Mutating a two-helix minibinder against a nuclear transport factor 2 family protein

How does a binder grip a surface that is mostly charge and exposed backbone? This site, on a nuclear transport factor 2 family protein from Alphaproteobacteria, scatters acids and arginines around a leucine, a phenylalanine and two glycines. Covering the nonpolar patch can pay, but charged groups stripped of water need new partners.

The target sequence is MSDTFNDTSIDEITALLGEYFDGLYDGDLEKFGRVFHPDSRLYSTDGTSITDMSRAQYFELIGGRDSARSQGLKRHDRIVSIHKSGPDTAHAVVNCAIPPRYFTDYLTLMRTSEGWRIISKSYHTDVHE

The 63-residue starting binder is SNMTKEEKREYLKDKLARKQATQERVKKAYKNSTSEEERELYREILIVLAIIIAAILYELKQV

The two are predicted to dock like this:
């Protein structure tokens, strides 16, 4: 029915990314639970090895630290690109920050019966003082 | 950080209070949940909060 009039996938992805940005800034696990799929994996590196985490492990990291909001830090959220392939698979590149750290996040998105979700995140950090 | 012992203690007490408030709100949301997907999420969050709260309590003992 909705697809008869227009495709709303990009608007839905944009809303998902907005909630992702808010969740990251606030350290809000409920928001993250709405945007990260239960089976999602998160990857980081120190340049020597790769660490991967389950969603629950990532929740421990986020919930255990002081949020950027609680520190009064500026936020620099930006959607760099969204590339959708067919009705259910997309990739987004976004920027966000917890100054002096600035991130580029590479997000794989999938749509299921529950809507669009992040199924994978990896990221690059720049430090600018 | 270069906090004094008293500053560190007050920081941890404030952090603990905020996490306990979140825990109580999530417990209520869990009880009011109408879908299994929501309940699974809230159970996961409650486990995570318990780990975080325990870590804060341990740090308070070390101050």
């Amino acid at each position: 029915m909705s697809d008869t009039f227009n495709d709303t996938s990009i608007d839905e992805i944009t809303a998902l990314l907005g909630e992702y940005f808010d969740g990251l800034y606030d350290g809000d696990l409920e928001k993250f639970g709405r945007v990260f799929h239960p089976d999602s994996r998160l990857y980081s590196t120190d340049g020597t090895s790769i660490t991967d985490m389950s969603r629950a492990q990532y929740f421990e990291l986020i919930g255990g630290r002081d949020s950027a909001r609680s520190q009064g830090l500026k936020r620099h959220d930006r959607i760099v690109s969204i590339h959708k392939s067919g009705p259910d698979t997309a990739h987004a590149v976004v920027n966000c920050a917890i100054p002096p750290r600035y991130f580029t996040d590479y997000l794989t998105l999938m749509r299921t019966s529950e809507g669009w979700r992040i199924i994978s995140k990896s990221y690059h950090t720049d430090v600018h003082e | 950080s270069n906090m004094t012992k008293e500053e560190k203690r007050e920081y941890l007490k404030d952090k603990l209070a905020r996490k306990q408030a979140t825990q109580e709100r999530v417990k209520k949301a869990y009880k009011n949940s109408t879908s299994e997907e929501e309940r699974e999420l809230y159970r996961e969050i409650l486990i995570v909060l318990a780990i975080i709260i325990a870590a804060i309590l341990y740090e308070l003992k070390q101050v």

All structures and binding outcomes here are computed, and none has been measured.

At the start, the binder's first helix hydrogen-bonds through Tyr11 to target Asp66, and through Lys15 and Lys19 to the backbone of target Gly64 and Gly63. Its second helix lays Leu41, Ile45, Val48 and Ile52 across a strip running from target Leu29 over Phe59 to those glycines. Each round mutates the running best, initially this design, and is judged against it.

Is R18M+K19D+I52L bad news for binding? Yes, predicted binding suffers badly. Binder Asp19 cannot donate the hydrogen bond that lysine gave target Gly63, although binder Lys15 shifts over from Gly64 to supply one. Met18 gives up a faint contact with target Asp66, and Leu52 covers only Gly63 where isoleucine covered both glycines. Losing positive charge near an acid may add to the cost.

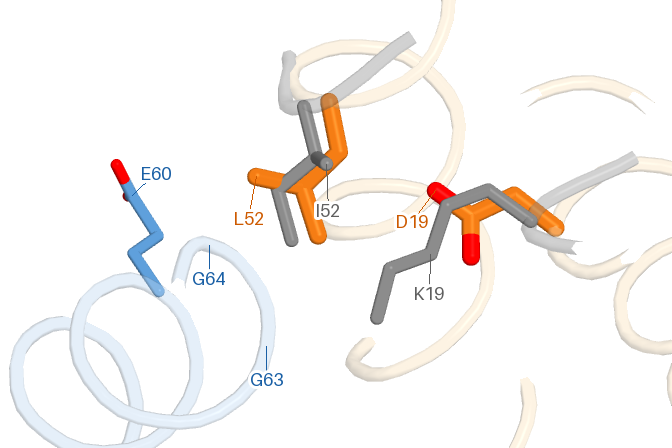
I52L and K19D beside target Glu60, Gly63 and Gly64, with old side chains gray, new ones orange and target residues blue. In every panel, a dashed line is a polar contact in that particular model; the text counts only contacts that most of the models share.

Is Y11R+Y42H+I45Y a neutral change? No, it is computed to be very detrimental, with no reliable placement of the binder. Originally, binder Tyr11 bonds to target Asp66, Tyr42 rests on target Glu30, and Ile45 nestles against target Leu29, Glu30 and Phe59. A tyrosine may be too large for that last spot.

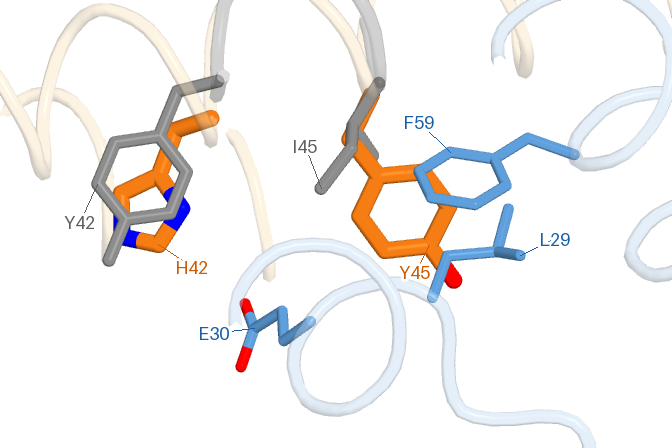
I45Y and Y42H near target Leu29, Glu30 and Phe59.

If only better binders count, does E37Y+E44D qualify? It doesn't; predicted binding plunges and the docking becomes uncertain. Removing binder Glu37 from beside target Glu114 should ease repulsion. However, binder Glu44 forms a salt bridge with target Arg55 and touches Ala56 and Phe59, which the shorter aspartate may struggle to reach.

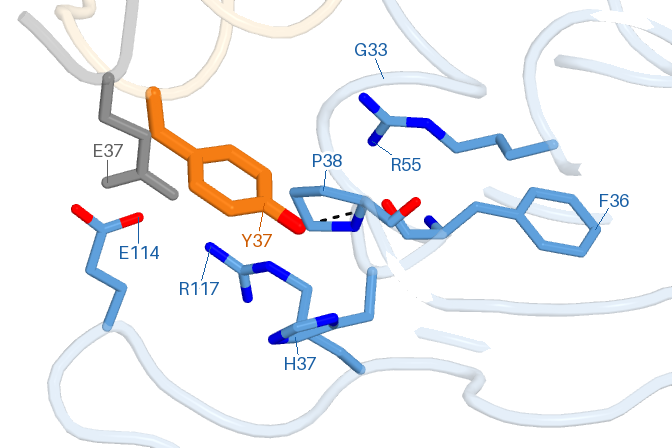
E37Y among target Arg55, Glu114 and Arg117.

Is V26Y+K28E+V48I an upgrade? Yes, a predicted upgrade, and it becomes the running best. Binder Val26 only grazed target Glu30, whereas Tyr26 lies against it and hydrogen-bonds to its backbone. Ile48 keeps valine's contacts with target Phe59 and Glu60 while adding a carbon, and position 28 stays out of contact. Binder Leu41 and Tyr42 gain contacts with Glu30, though Arg25 loses its salt bridge there and Glu44 packs less. Fuller coverage plausibly explains the gain, but no single mutation can claim it.

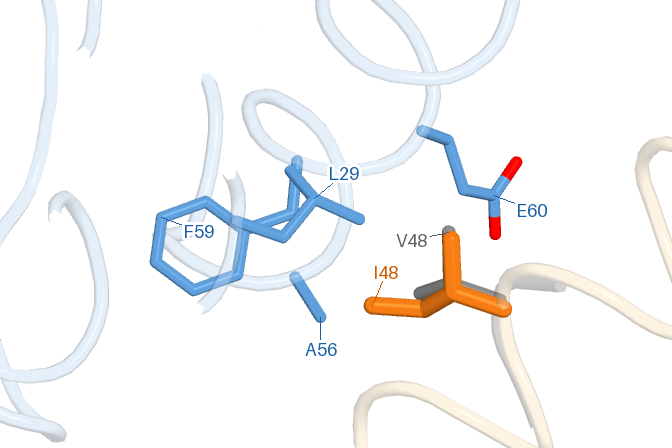
V48I beside target Leu29, Ala56, Phe59 and Glu60.

Does Y26K+L41Q spell trouble? Yes, modelled binding falls steeply, leaving no trustworthy arrangement. Binder Tyr26 and Leu41 both cover target Glu30, and Leu41 also sits on Gly33. Flexible, polar replacements probably make a poorer lid.

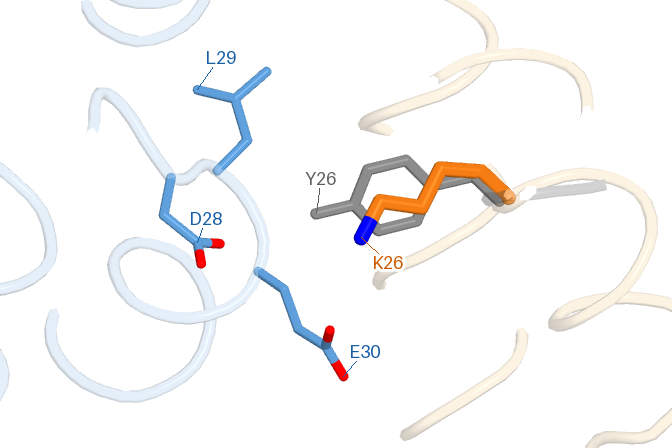
Y26K, overlaid on the earlier pose, near target Asp28, Leu29 and Glu30.

Does R18M+K19D+I45A leave binding unchanged? No, the prediction is far weaker and the complex ill-defined. In the running best, binder Arg18 forms a salt bridge with target Asp66, Lys19 bonds to target Gly63, and Ile45 contacts target Leu29 and Glu30. Neither methionine nor aspartate can supply those polar links, and alanine would likely leave a gap.

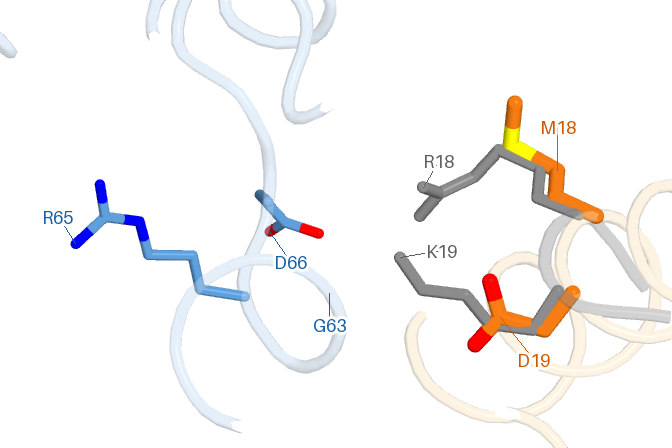
R18M and K19D, overlaid on the earlier pose, near target Gly63, Arg65 and Asp66.

Does Y26V+I48E earn a place as an improvement? It doesn't; expected binding drops sharply, and no dependable pose emerges. The binder surrenders the tyrosine ring on target Glu30 and trades Ile48, which lay on target Phe59 and Glu60, for an acid. A carboxylate there would probably be poorly hydrated and repelled by Glu60.

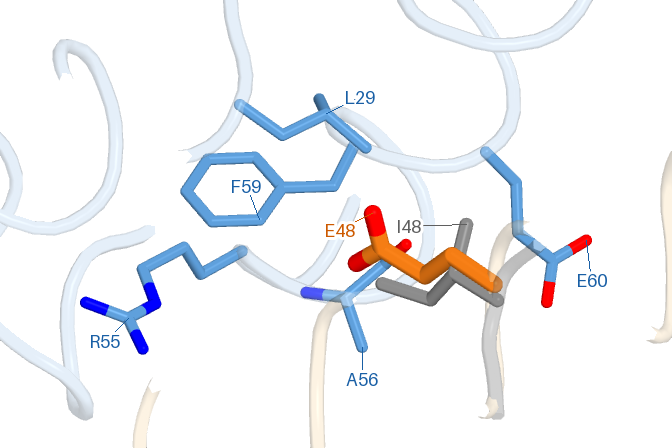
I48E, overlaid on the earlier pose, near target Arg55, Phe59 and Glu60.

Is Y11F+I48L a step up? No, it is a large predicted downgrade, despite looking conservative. Lacking the hydroxyl, binder Phe11 loses the hydrogen bond to target Asp66 and merely brushes it. Leu48 touches target Phe59 and Glu60 as isoleucine did, so the hydroxyl is the more visible suspect, though altered branching could also matter.

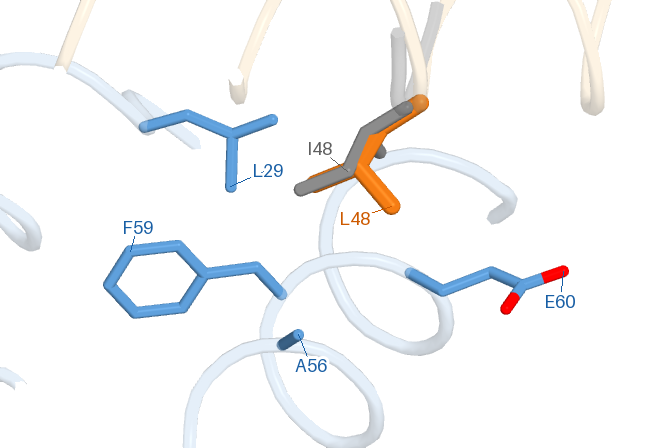
I48L beside target Leu29, Phe59 and Glu60.

Is Y11W+K19L+E44R bad news? Yes, computed binding suffers greatly, and the binder finds no convincing position. Its Tyr11 hydroxyl on target Asp66 and Lys19 amine on target Gly63 both disappear. Arg44 would also face target Arg55 with a like charge where glutamate made a salt bridge.

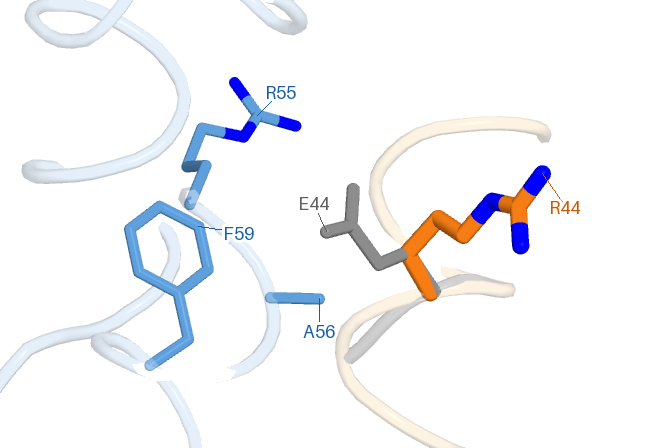
E44R, overlaid on the earlier pose, near target Arg55, Ala56 and Phe59.

Is I45M+I48E+Q62I neutral for binding? No, it is predicted to be highly detrimental, with the placement unresolved. Binder Gln62 had no lasting contact, so suspicion falls on the isoleucines. Methionine is floppier against target Leu29, and glutamate again brings charge to target Phe59 and Glu60.

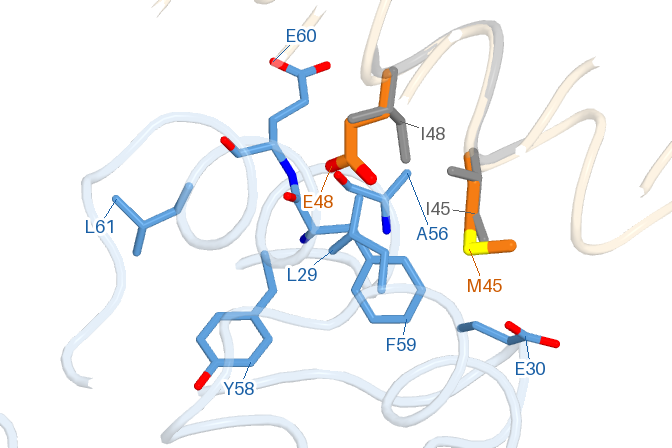
I45M and I48E, overlaid on the earlier pose, near target Leu29, Glu30, Phe59 and Glu60.

With improvement as the bar, does Y11N+Y26A+L41Y qualify? It doesn't; modelled binding goes far down, without a credible complex. Binder Asn11 is probably too short to reach target Asp66, Ala26 cannot cover target Glu30 as tyrosine did, and Tyr41 may crowd target Gly33 where leucine fitted.

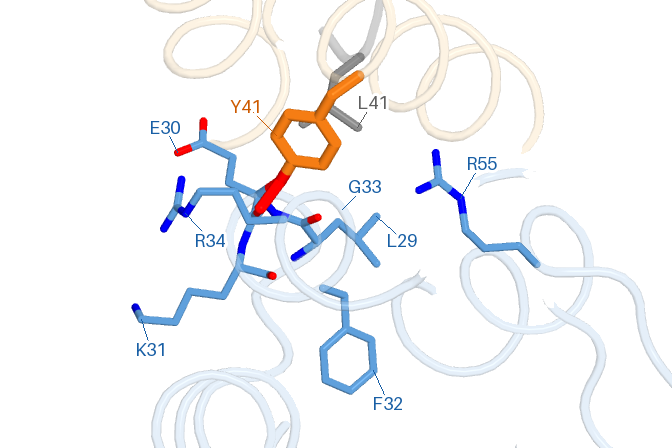
L41Y near target Glu30, Gly33 and Arg34.

Is Y11F+K19S an upgrade? No, a major downgrade in predicted binding. Binder Phe11 no longer holds target Asp66, and Ser19 falls short of the Gly63 backbone that lysine reached. Both Y11F variants fare badly, which suggests the hydroxyl matters, although each carries a second mutation.

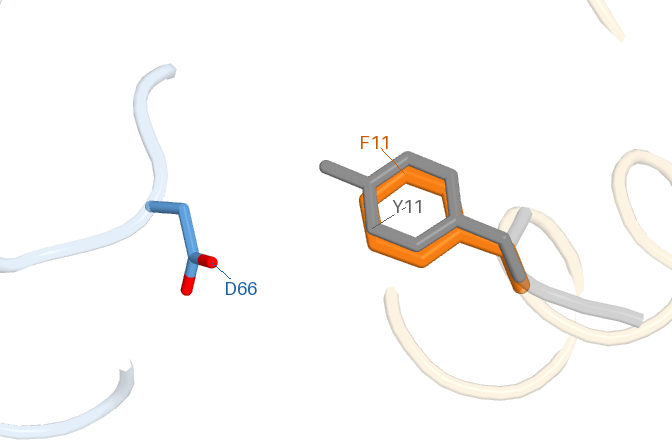
Y11F beside target Asp66.

Is Y11K+Y26K bad for binding? Yes, the computed loss is large. Binder Lys26 does form a salt bridge with target Glu30, but the tyrosine's packing and backbone bond vanish, and binder Leu41 slips off Glu30. Lys11 makes no stable contact with target Asp66. Opposite charge alone seems a poor substitute for these two tyrosines.

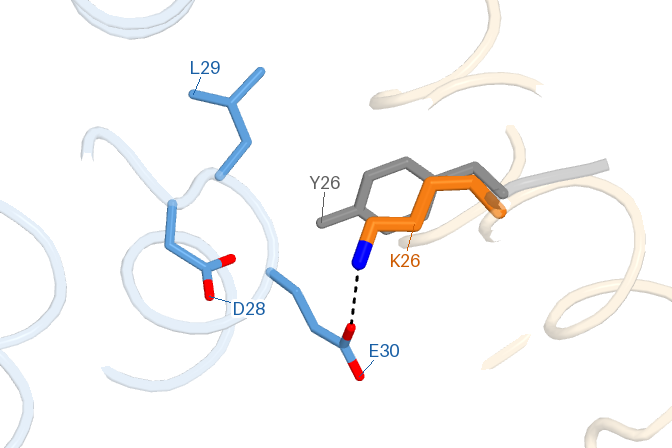
Y26K beside target Asp28, Leu29 and Glu30.

Is R18N+Y26H+I48Y a neutral swap? No, predicted binding is much worse, and the geometry is left in doubt. Binder Asn18 lacks the charge arginine offered target Asp66, His26 has less reach toward target Glu30 than tyrosine, and Tyr48 may overfill the space on target Phe59 and Glu60.

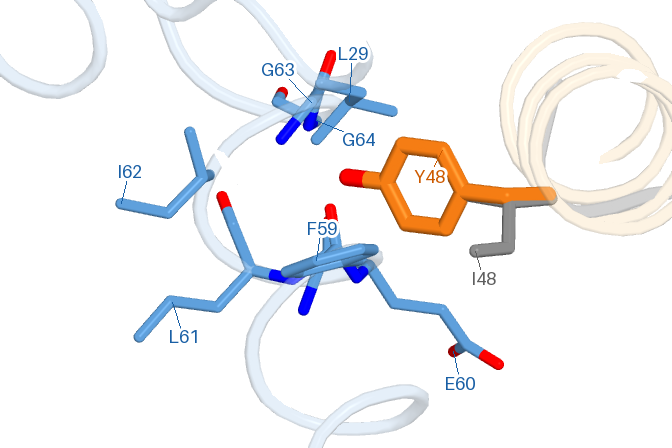
I48Y, overlaid on the earlier pose, near target Phe59, Glu60 and Gly63.

Does R18F+E37G+I48V make the cut as a gain? It doesn't; predicted binding goes down, clearly though less drastically. Binder Phe18 forfeits the salt bridge to target Asp66, and Tyr26 loses its bond to the target Glu30 backbone. Val48 still touches target Phe59 and Glu60. Binder Glu44 regains Phe59 and Gly37 removes a like charge near target Glu114, apparently without making up the difference.

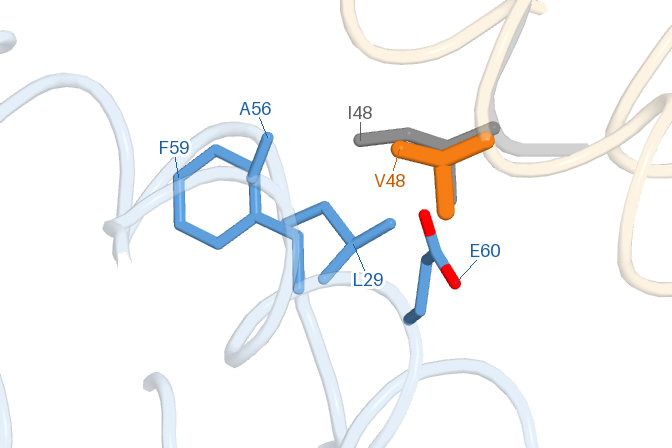
I48V beside target Leu29, Phe59 and Glu60.

Is Y42R+A50D an upgrade? Yes, the modelled binding improves, and this becomes the running best. Binder Arg42 replaces tyrosine's hydrogen bond and packing on target Glu30 with a salt bridge, even as binder Glu38 comes near that same acid. Position 50 has no steady contact before or after, so the new charge pair is the likelier cause, though it is never tested alone.

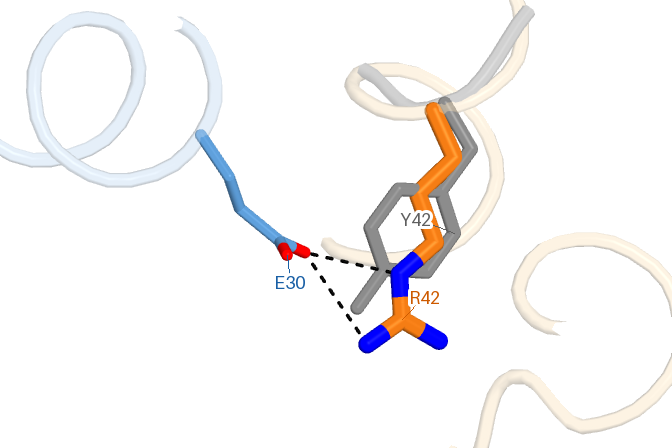
Y42R beside target Glu30.

Is R42L+I45H+I52V bad news for binding? Yes, predicted binding suffers heavily, and the binder docks differently. Its Leu42 loses the bridge to target Glu30. His45 leaves target Leu29 and Glu30 to graze target Ser44, while Val52 leaves the glycines and skims target Asp52, Met53 and Gln57. These faint contacts suggest a binder that has lost its footing.

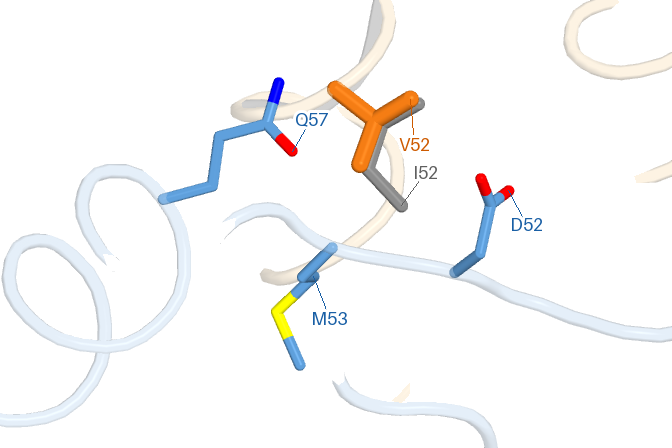
I52V, with the old binder overlaid on the new pose, near target Asp52, Met53 and Gln57.

Is L41I+E44D+I45M a neutral change? No, it is computed to be severely detrimental, with no settled binding mode. Each mutation keeps its chemical class but alters shape: branching at binder position 41 over target Gly33, reach at 44 toward target Arg55, and flexibility at 45 against target Leu29. This stretch seems to need a precise fit.

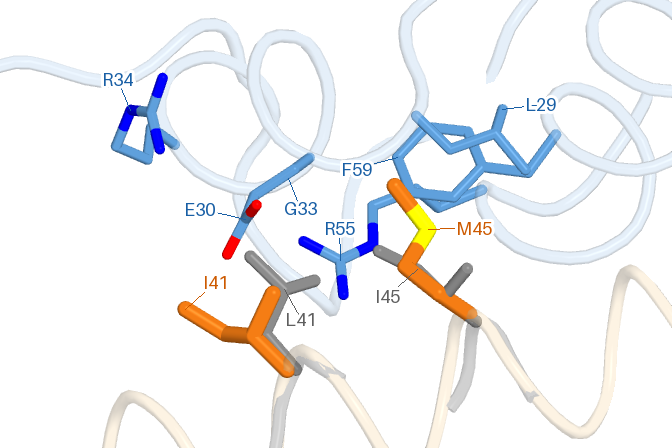
L41I and I45M, overlaid on the earlier pose, near target Leu29, Glu30, Gly33 and Phe59.

The best design overall carries V26Y+K28E+V48I and Y42R+A50D. It is predicted to bind far better than the start, through a confidently modelled interface.

Its sequence is SNMTKEEKREYLKDKLARKQATQERYKEAYKNSTSEEERELRREILIILDIIIAAILYELKQV

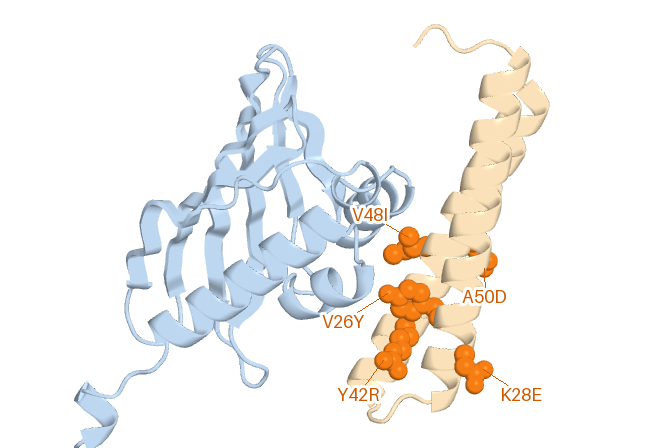
The final complex, with the target pale blue, the binder pale orange and side chains that differ from the start as orange spheres.

What, then, does this target want? Since mutations always come in groups, individual preferences are inferences. The predictions favor a snug aliphatic ridge on the binder: Leu41 over target Glu30 and Gly33, Ile45 on Leu29 and Glu30, Ile48 on Phe59 and Glu60, and Ile52 on Gly63 and Gly64. Around target Glu30 they favor both a ring for cover, binder Tyr26, and a positive partner, binder Arg42.

At the edges they favor polar side chains with enough reach: binder Tyr11 and Arg18 for target Asp66, Lys15 and Lys19 for the glycine backbone, and Glu44 for target Arg55. They argue against putting charges or bulky rings into the ridge, shortening or reversing those polar partners, and assuming that a similar side chain will fit equally well.